# Side-chain substitutions in a minibinder against a GNAT acetyltransferase

The starting design was a 63-residue, two-helix minibinder set against a GNAT family acetyltransferase from Rhodobacterales. Nothing here was measured: all structures and binding outcomes were computed predictions.

Target sequence: MDGIVIAPVGTADIPLLDAALRQLATDLNDRYTADQATLAAAVCGPGADCLALLATRNGSPMGAVLAAPVFSTMRGGAGLYVSDLWVTESVRGKGLARRLLASALQHGTQRNAGHFLKLTVYRDNPGARAAYDRLGFTGQPDETNMTLTGPALENLKERP

Starting binder: MSEKQKELIQELKDLEKDYKSMMEPIEVLKKEGNPEEMEKLKKRLKEAYEKNMAEVKEELAKA

Predicted structure:
């Protein structure tokens, strides 16, 4: 993978990041509902909370990672939740995912969020699961992800 | 044909496939309300693709 550069996403990179993350959502058969203004505010704006990196070769997108800091009392510090990790099909299995995660961790460490990496992988994606296992991630089979959205979320805001 | 030549030929095919795959989300984004910006991105990606193809073709010619 000679010639691949990994760098933080700037404002001019937001259209490319958006396209890359939409490709990831398609690859995962997932919904993609973020608009570019919302993505830009999360990554580049004043008070941006997310870390985003793009891997490119001469400007062609080869991969992307999007992560945010999360504190864990159980783990005793702040780490990164990796919400998106994309590698274009042609370079999968050639170490770019590892490079993206390592770079995210380096940037996270500078933000005092380098204590761990956490992510979620779909049960019907055994290839990604196997790749994370080889990197040393461990599963947490006793946990279930739960999400509150839509009218139920709005109701909670209004009637706590 | 050498193993290196086979690898470079496969890389050319992969670069083309990656480029074409990226055009799909770009067309969706154009329709969803960023046509001028996405046309600029499309042009940039075409130029990047052509540069990558040229570099691999040069390596193939040396192999």
């Amino acid at each position: 993978m000679d010639g691949i550069v990994i760098a933080p996403v700037g404002t001019a990179d937001i259209p490319l990041l958006d396209a890359a993350l939409r490709q990831l959502a398609t690859d995962l058969n997932d919904r993609y509902t973020a608009d570019q203004a919302t993505l830009a505010a999360a990554v580049c704006g004043p008070g941006a909370d997310c870390l985003a990196l793009l891997a490119t070769r001469n400007g062609s997108p080869m991969g992307a990672v999007l992560a945010a800091p999360v504190f864990s009392t159980m783990r005793g510090g702040a780490g990164l939740y990796v919400s998106d990790l994309w590698v274009t099909e042609s370079v999968r299995g050639k170490g770019l995912a590892r490079r993206l995660l390592a770079s995210a961790l380096q940037h996270g460490t500078q933000r005092n969020a380098g204590h761990f990496l956490k992510l979620t992988v779909y049960r019907d994606n055994p290839g990604a699961r196997a790749a994370y296992d080889r990197l040393g991630f461990t599963g947490q089979p006793d946990e279930t992800n739960m999400t509150l959205t839509g009218p139920a979320l709005e109701n909670l805001k209004e009637r706590p | 044909m050498s193993e290196k030549q086979k690898e470079l030929i496969q890389e050319l095919k992969d670069l083309e496939k990656d480029y074409k795959s990226m055009m799909e989300p770009i067309e969706v984004l154009k329709k969803e309300g960023n046509p001028e910006e996405m046309e600029k991105l499309k042009k940039r990606l075409k130029e990047a693709y052509e540069k990558n193809m040229a570099e691999v073709k040069e390596e193939l010619a040396k192999a």

On binder helix 1, Glu11 and Lys17 formed salt bridges with target Arg57 and Glu89, respectively. Binder Asp18 hydrogen-bonded to target Thr88 and Ser90, while binder Met22 lay against target Ala19, Pro61 and Trp86. Helix 2 covered target Pro15 and Leu16 with leucines, and its Asn52 hydrogen-bonded to target Arg57, Asn58 and Ser60.

Each round made substitutions in the reference, the best binder so far.

## Round 1: Glu37→Leu

Checked in silico, Glu37→Leu looked like a downgrade. The glutamate had only grazed target Pro15 and Gln36. Leucine settled against that proline, but binder Val28 lost target Arg22, which may have offset the new nonpolar contact.

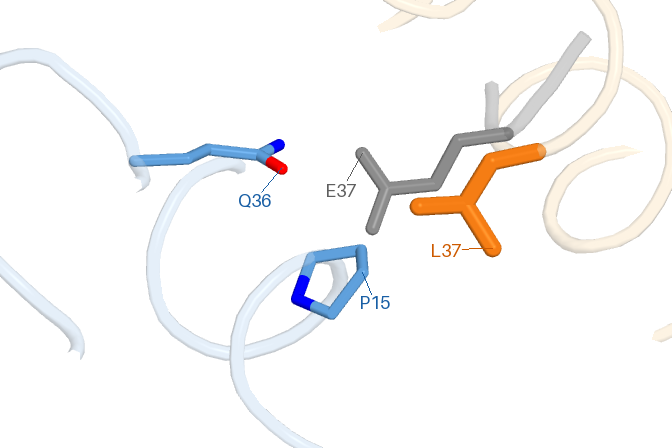
Glu37→Leu beside target Pro15 and Gln36, with the old side chain gray, the new one orange and target residues blue. In every panel, a dashed line is a polar contact in that particular model; some don't hold up in repeat predictions, and the text doesn't count them.

## Round 2: Pro25→Asn and Ala48→Gly

Computationally, the binder carrying Pro25→Asn and Ala48→Gly bound more favorably and became the reference. Position 25 exchanged packing against target Arg22 for hydrogen bonds to target Gln23 and Thr26, while glycine gave up alanine's contact with target Gly59 and most of that with Ser60. Removing a proline from helix 1 may also have helped, but neither substitution was tested alone.

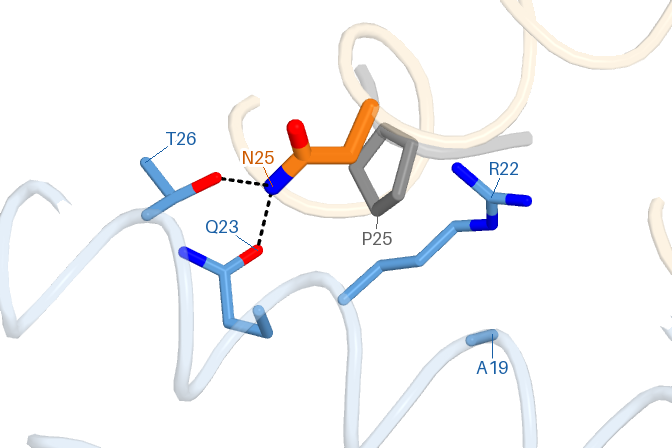
Pro25→Asn with target Ala19, Arg22, Gln23 and Thr26.

## Round 3: Leu45→Pro, Gly48→Ser and Glu55→Asp

Relative to the reference, Leu45→Pro, Gly48→Ser and Glu55→Asp were predicted to strongly disfavor complex formation. The leucine had touched target Pro61, and the glutamate had engaged target Arg57 and Asn58. No reliable pose emerged for the variant, possibly because proline, lacking a backbone hydrogen-bond donor, disrupted helix 2.

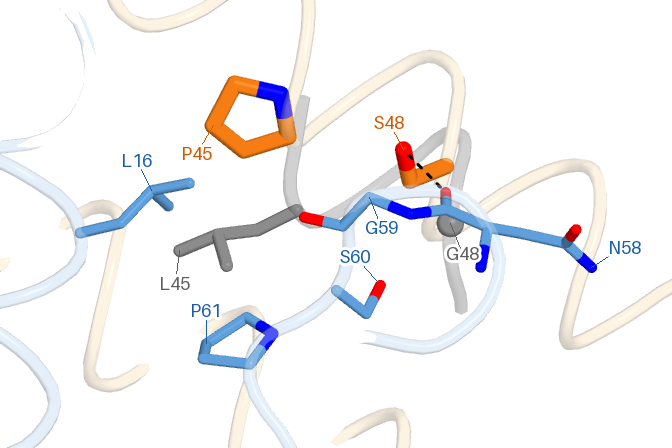
Gly48→Ser and Leu45→Pro with target Leu16 and Asn58 through Pro61.

## Round 4: Leu15→Asn, Lys17→His and Leu29→Gln

In silico, Leu15→Asn, Lys17→His and Leu29→Gln looked like a step down. Asparagine and glutamine added hydrogen bonds to target Ser90 and Arg22, respectively, but histidine reduced the salt bridge with target Glu89 to a hydrogen bond. Polar groups must shed water to pair, so the new bonds may have gained little.

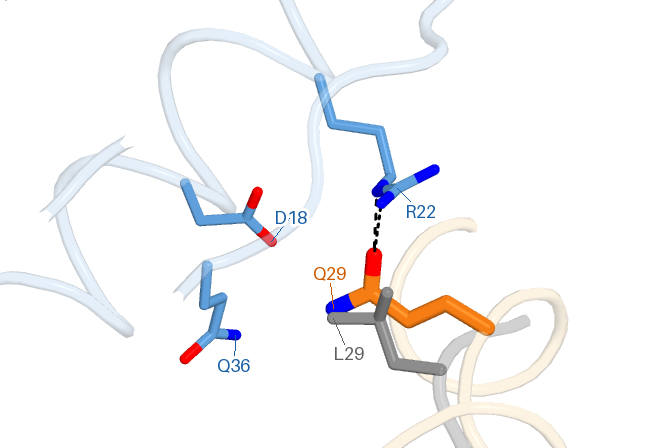
Leu29→Gln with target Asp18, Arg22 and Gln36.

## Round 5: Leu29→Val

The binder carrying Leu29→Val was computed to bind better than the reference and replaced it. Leucine had leaned on target Arg22; valine instead met target Pro15, Asp18 and Ala19, with a backbone hydrogen bond to target Gln36. Binder Asn25 and Val28 gained contacts as binder Leu41 lost some. The shorter side chain plausibly let helix 1 seat more snugly.

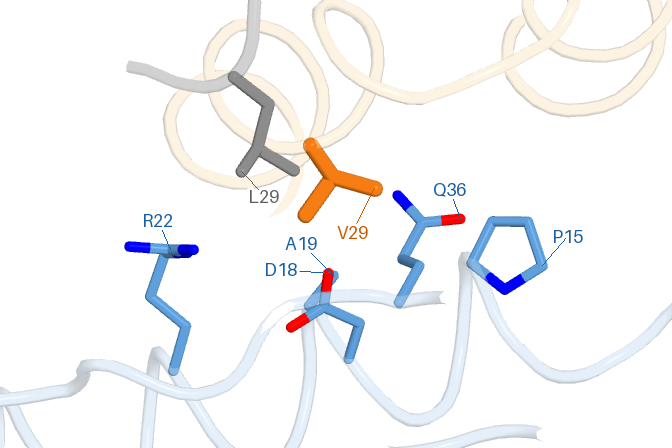
Leu29→Val with target Pro15, Asp18, Ala19, Arg22 and Gln36.

## Round 6: Glu11→Leu and Gly48→Leu

Glu11→Leu with Gly48→Leu was predicted to make complex formation far less favorable. Position 11 lost its salt bridges to target Arg57 and Lys94. Binder Leu48 pressed against target Leu16, Gly59 and Ser60, and the pose shifted. Lost charge pairing, crowding or both could have been responsible.

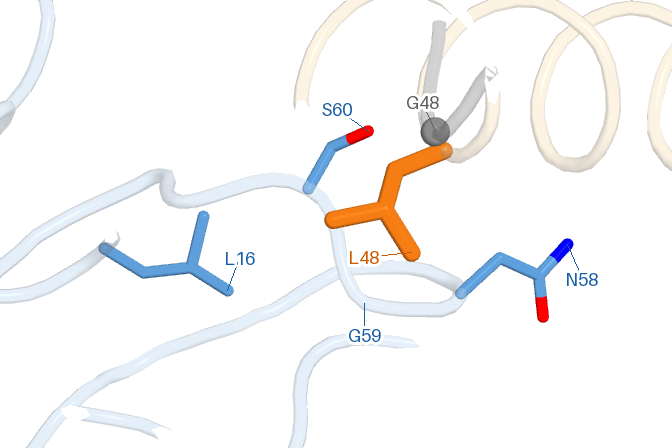
Gly48→Leu with target Leu16, Asn58, Gly59 and Ser60, the old binder overlaid on the new pose.

## Round 7: Met22→Val and Gly48→Ser

Modelled together, Met22→Val and Gly48→Ser looked like a large downgrade. Methionine had spanned target Ala19, Pro61 and Trp86, whereas valine reached only the proline. Serine hydrogen-bonded to the backbone of target Asn58, but the backbone of binder Tyr49 lost its bond to target Ser60. Shorter reach at 22 or added bulk at 48 may have hurt.

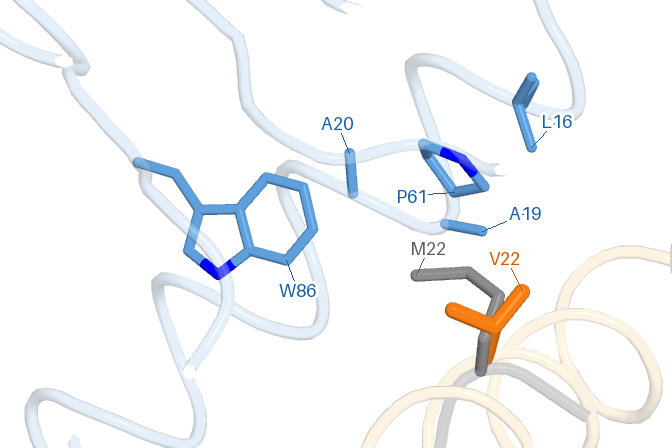
Met22→Val with target Leu16, Ala19, Ala20, Pro61 and Trp86.

## Round 8: Met38→Thr

Computationally, the binder carrying Met38→Thr bound less favorably than the reference. Threonine did not maintain methionine's contact with target Pro15, and binder Val29 lost target Pro15 and Ala19. A new salt bridge from binder Arg44 to target Asp13 apparently could not replace that packing.

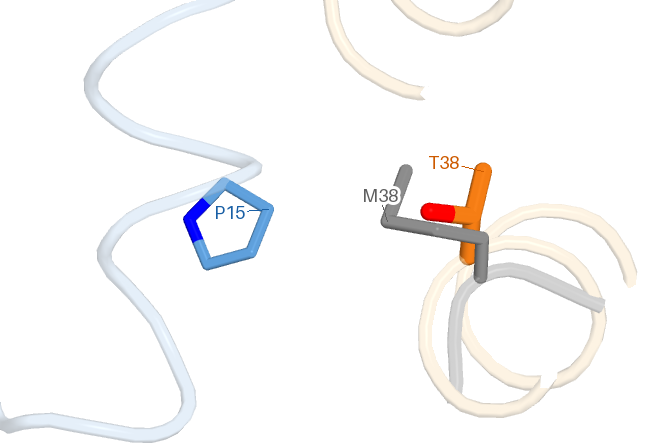
Met38→Thr with target Pro15.

## Round 9: Leu15→Val, Met38→Ser and Lys51→Arg

Against the reference, Leu15→Val, Met38→Ser and Lys51→Arg were predicted to hinder complex formation severely. Valine kept little of leucine's contact with target Ser90, and serine left target Pro15. Arginine added a hydrogen bond to the backbone of target Asn58, but shortening two nonpolar side chains probably cost more.

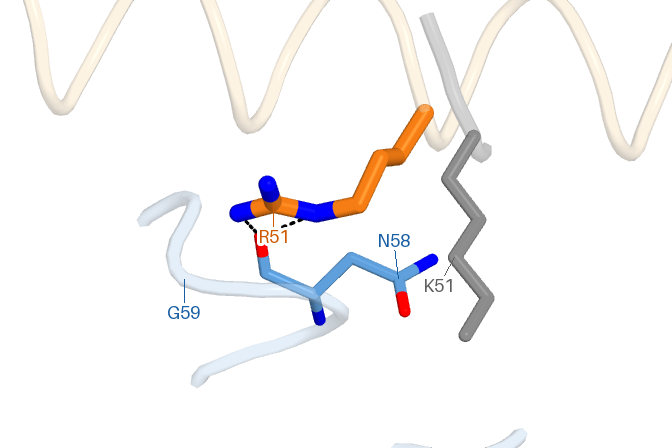
Lys51→Arg with target Asn58 and Gly59.

## Round 10: Asp14→Asn, Asn52→Asp and Glu55→Gln

Checked in silico, Asp14→Asn, Asn52→Asp and Glu55→Gln looked like a setback. Position 14 shed a negative charge near target Glu89. Binder Asp52 gained a salt bridge to target Arg57 but lost much of asparagine's hydrogen bonding, and binder positions 11 and 55 both lost their bridges to that arginine. The original network seemed worth more than the new pair.

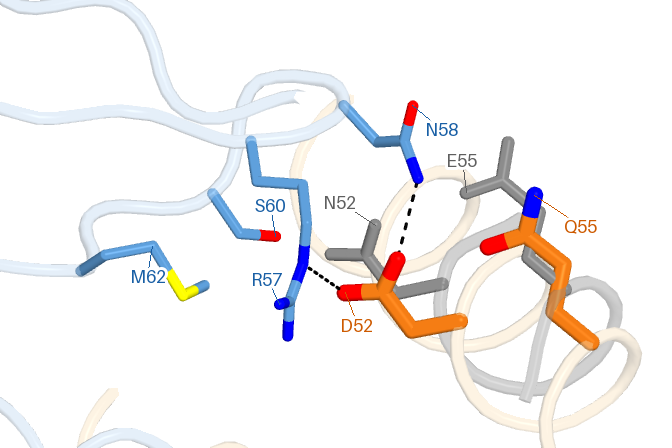
Asn52→Asp and Glu55→Gln with target Arg57, Asn58, Ser60 and Met62.

## Round 11: Glu7→Asp, Val28→Ala and Glu32→Gln

With Glu7→Asp, Val28→Ala and Glu32→Gln, computed binding fell below the reference. Position 7 had scarcely reached target Lys94, but alanine gave up packing against target Arg22. Glutamine removed a like charge near target Asp18 and Asp35, yet lost contact with target Asp35 and Gln36. Those losses may have outweighed the eased repulsion.

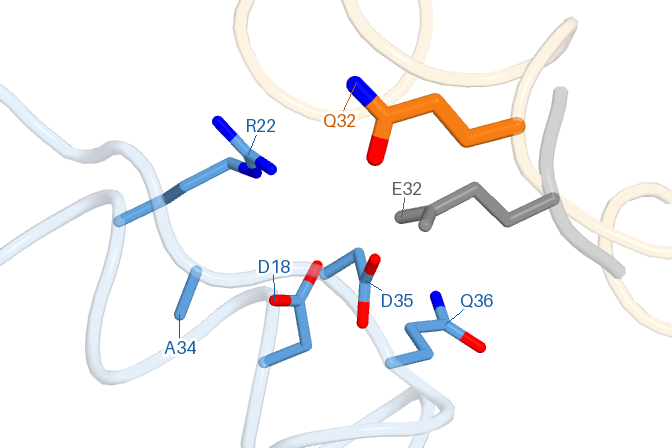
Glu32→Gln with target Asp18, Arg22, Ala34, Asp35 and Gln36.

## Round 12: Asp14→Leu, Val28→Ile and Tyr49→His

Asp14→Leu, Val28→Ile and Tyr49→His were predicted to favor complex formation, and all were carried forward. Leucine kept the packing against target Glu89 and Ser90 without aspartate's repelling charge. Isoleucine still touched target Arg22, and histidine kept the backbone bond to target Ser60. Charge relief was a plausible cause, though it was not isolated.

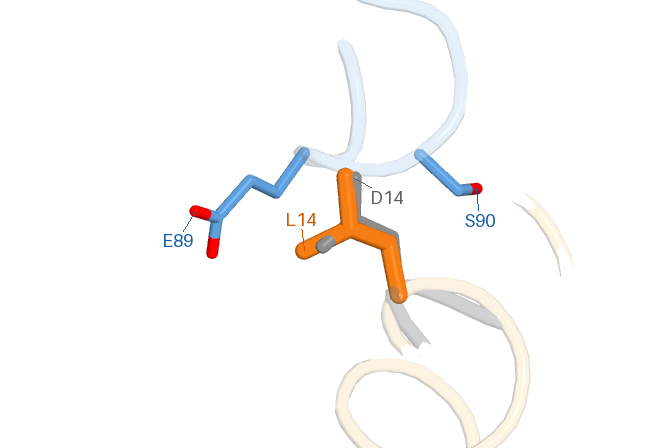
Asp14→Leu with target Glu89 and Ser90.

## Round 13: Leu14→Arg, His49→Ser and Lys51→His

In silico, Leu14→Arg, His49→Ser and Lys51→His looked like a steep downgrade. All three positions kept their partners, and arginine formed no salt bridge with target Glu89. Binder Asp18 lost contacts with that glutamate, and binder Glu55 lost its hydrogen bond to target Asn58, but the contacts did not fully explain so large a drop.

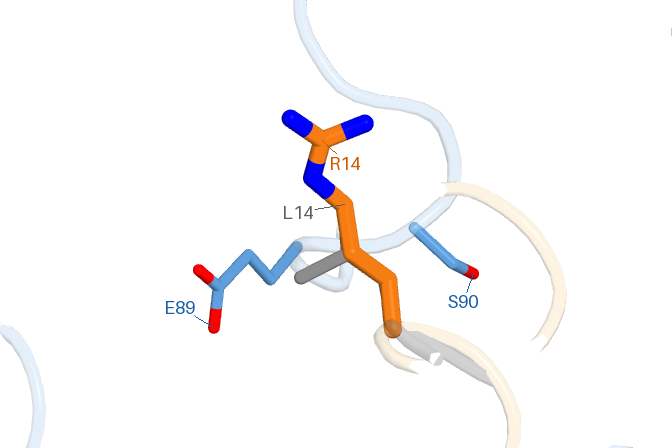
Leu14→Arg with target Glu89 and Ser90.

## Round 14: Asp18→His, Leu41→Met and Lys51→Tyr

The binder carrying Asp18→His, Leu41→Met and Lys51→Tyr was modelled to bind less well than the reference. Histidine kept target Thr88 and reached target Pro61 and Trp86, but dropped aspartate's hydrogen bonds to target Glu89 and Ser90. Methionine gained packing against target Pro15 and Leu16, and tyrosine stayed on target Asn58. Aspartate's lost loop bonds may have mattered most.

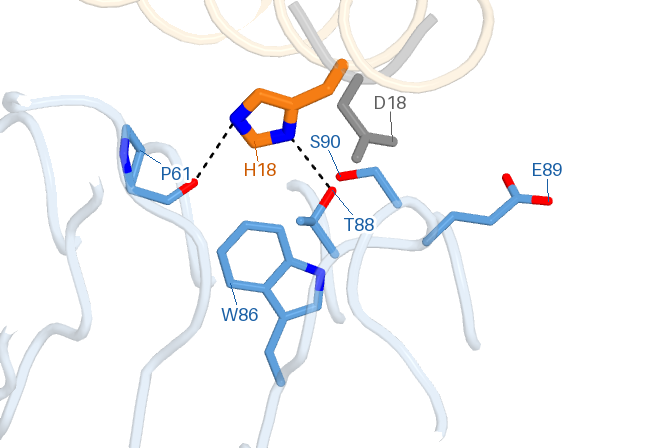
Asp18→His with target Pro61, Trp86, Thr88, Glu89 and Ser90.

## Round 15: Lys17→Arg

Lys17→Arg was predicted to leave complex formation essentially unaffected, so the reference kept lysine. Both side chains formed a salt bridge with target Glu89, suggesting that charge mattered more than shape here.

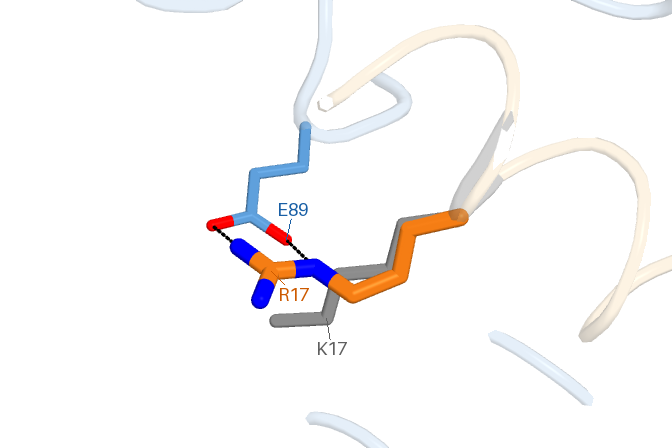
Lys17→Arg with target Glu89.

## Round 16: Ile26→Glu and Leu45→Val

Checked computationally, Ile26→Glu and Leu45→Val looked like a downgrade. Glutamate kept isoleucine's contact with target Ala19 and paired with target Arg22, but brought a like charge near target Asp18. Valine touched target Pro61 rather than Leu16, and binder Ile28 lost target Arg22. Repulsion and lost packing may both have contributed.

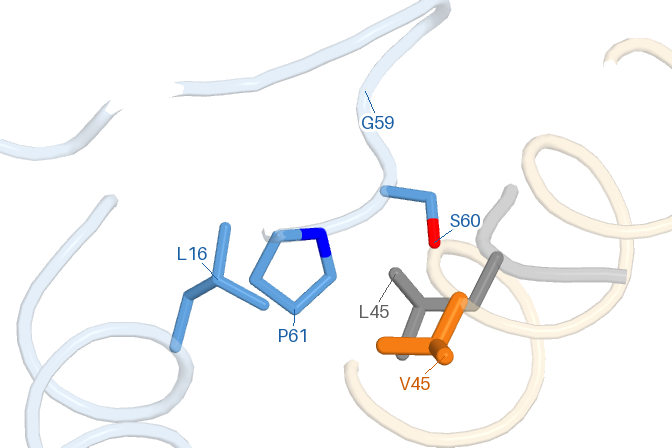
Leu45→Val with target Leu16, Gly59, Ser60 and Pro61.

## The resulting design

The best design came from round 12 and carried Asp14→Leu, Pro25→Asn, Val28→Ile, Leu29→Val, Ala48→Gly and Tyr49→His. It was predicted to bind far better than the start, with a confidently modelled interface.

Final binder: MSEKQKELIQELKLLEKDYKSMMENIEIVKKEGNPEEMEKLKKRLKEGHEKNMAEVKEELAKA

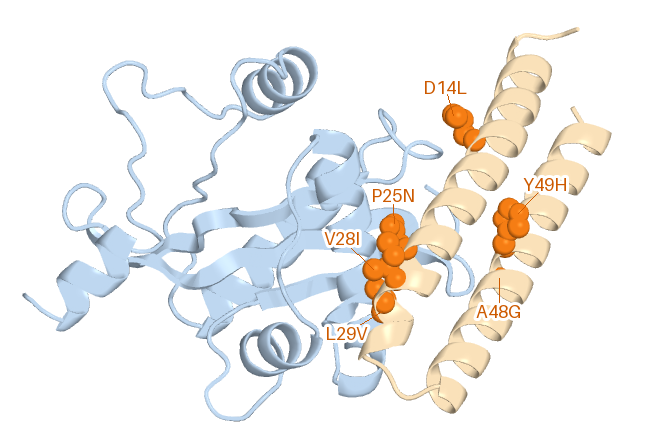
The final complex, with the target pale blue, the binder pale orange and side chains that differ from the start as orange spheres.

## What this target wants from a binder

The predictions favored nonpolar coverage of target Pro15, Leu16, Ala19, Pro61 and Trp86, supplied by binder Met22, Ile26, Val29, Met38 and Leu45. Single substitutions supported compact valine at 29 and long methionine at 38; most other preferences were inferred from combined changes.

Around this patch, they favored binder Glu11, Asn52 and Glu55 facing target Arg57 and Asn58, and binder Asn25 bonding to target Ala19 and Gln23. At the target's Thr88 to Ser90 loop, they favored leucines at binder positions 14 and 15, lysine or arginine at 17, and aspartate at 18.

They argued against proline within the helices, anything larger than glycine at 48, shorter side chains at 22, 38 and 45, and trading established packing or hydrogen-bond networks for one new salt bridge.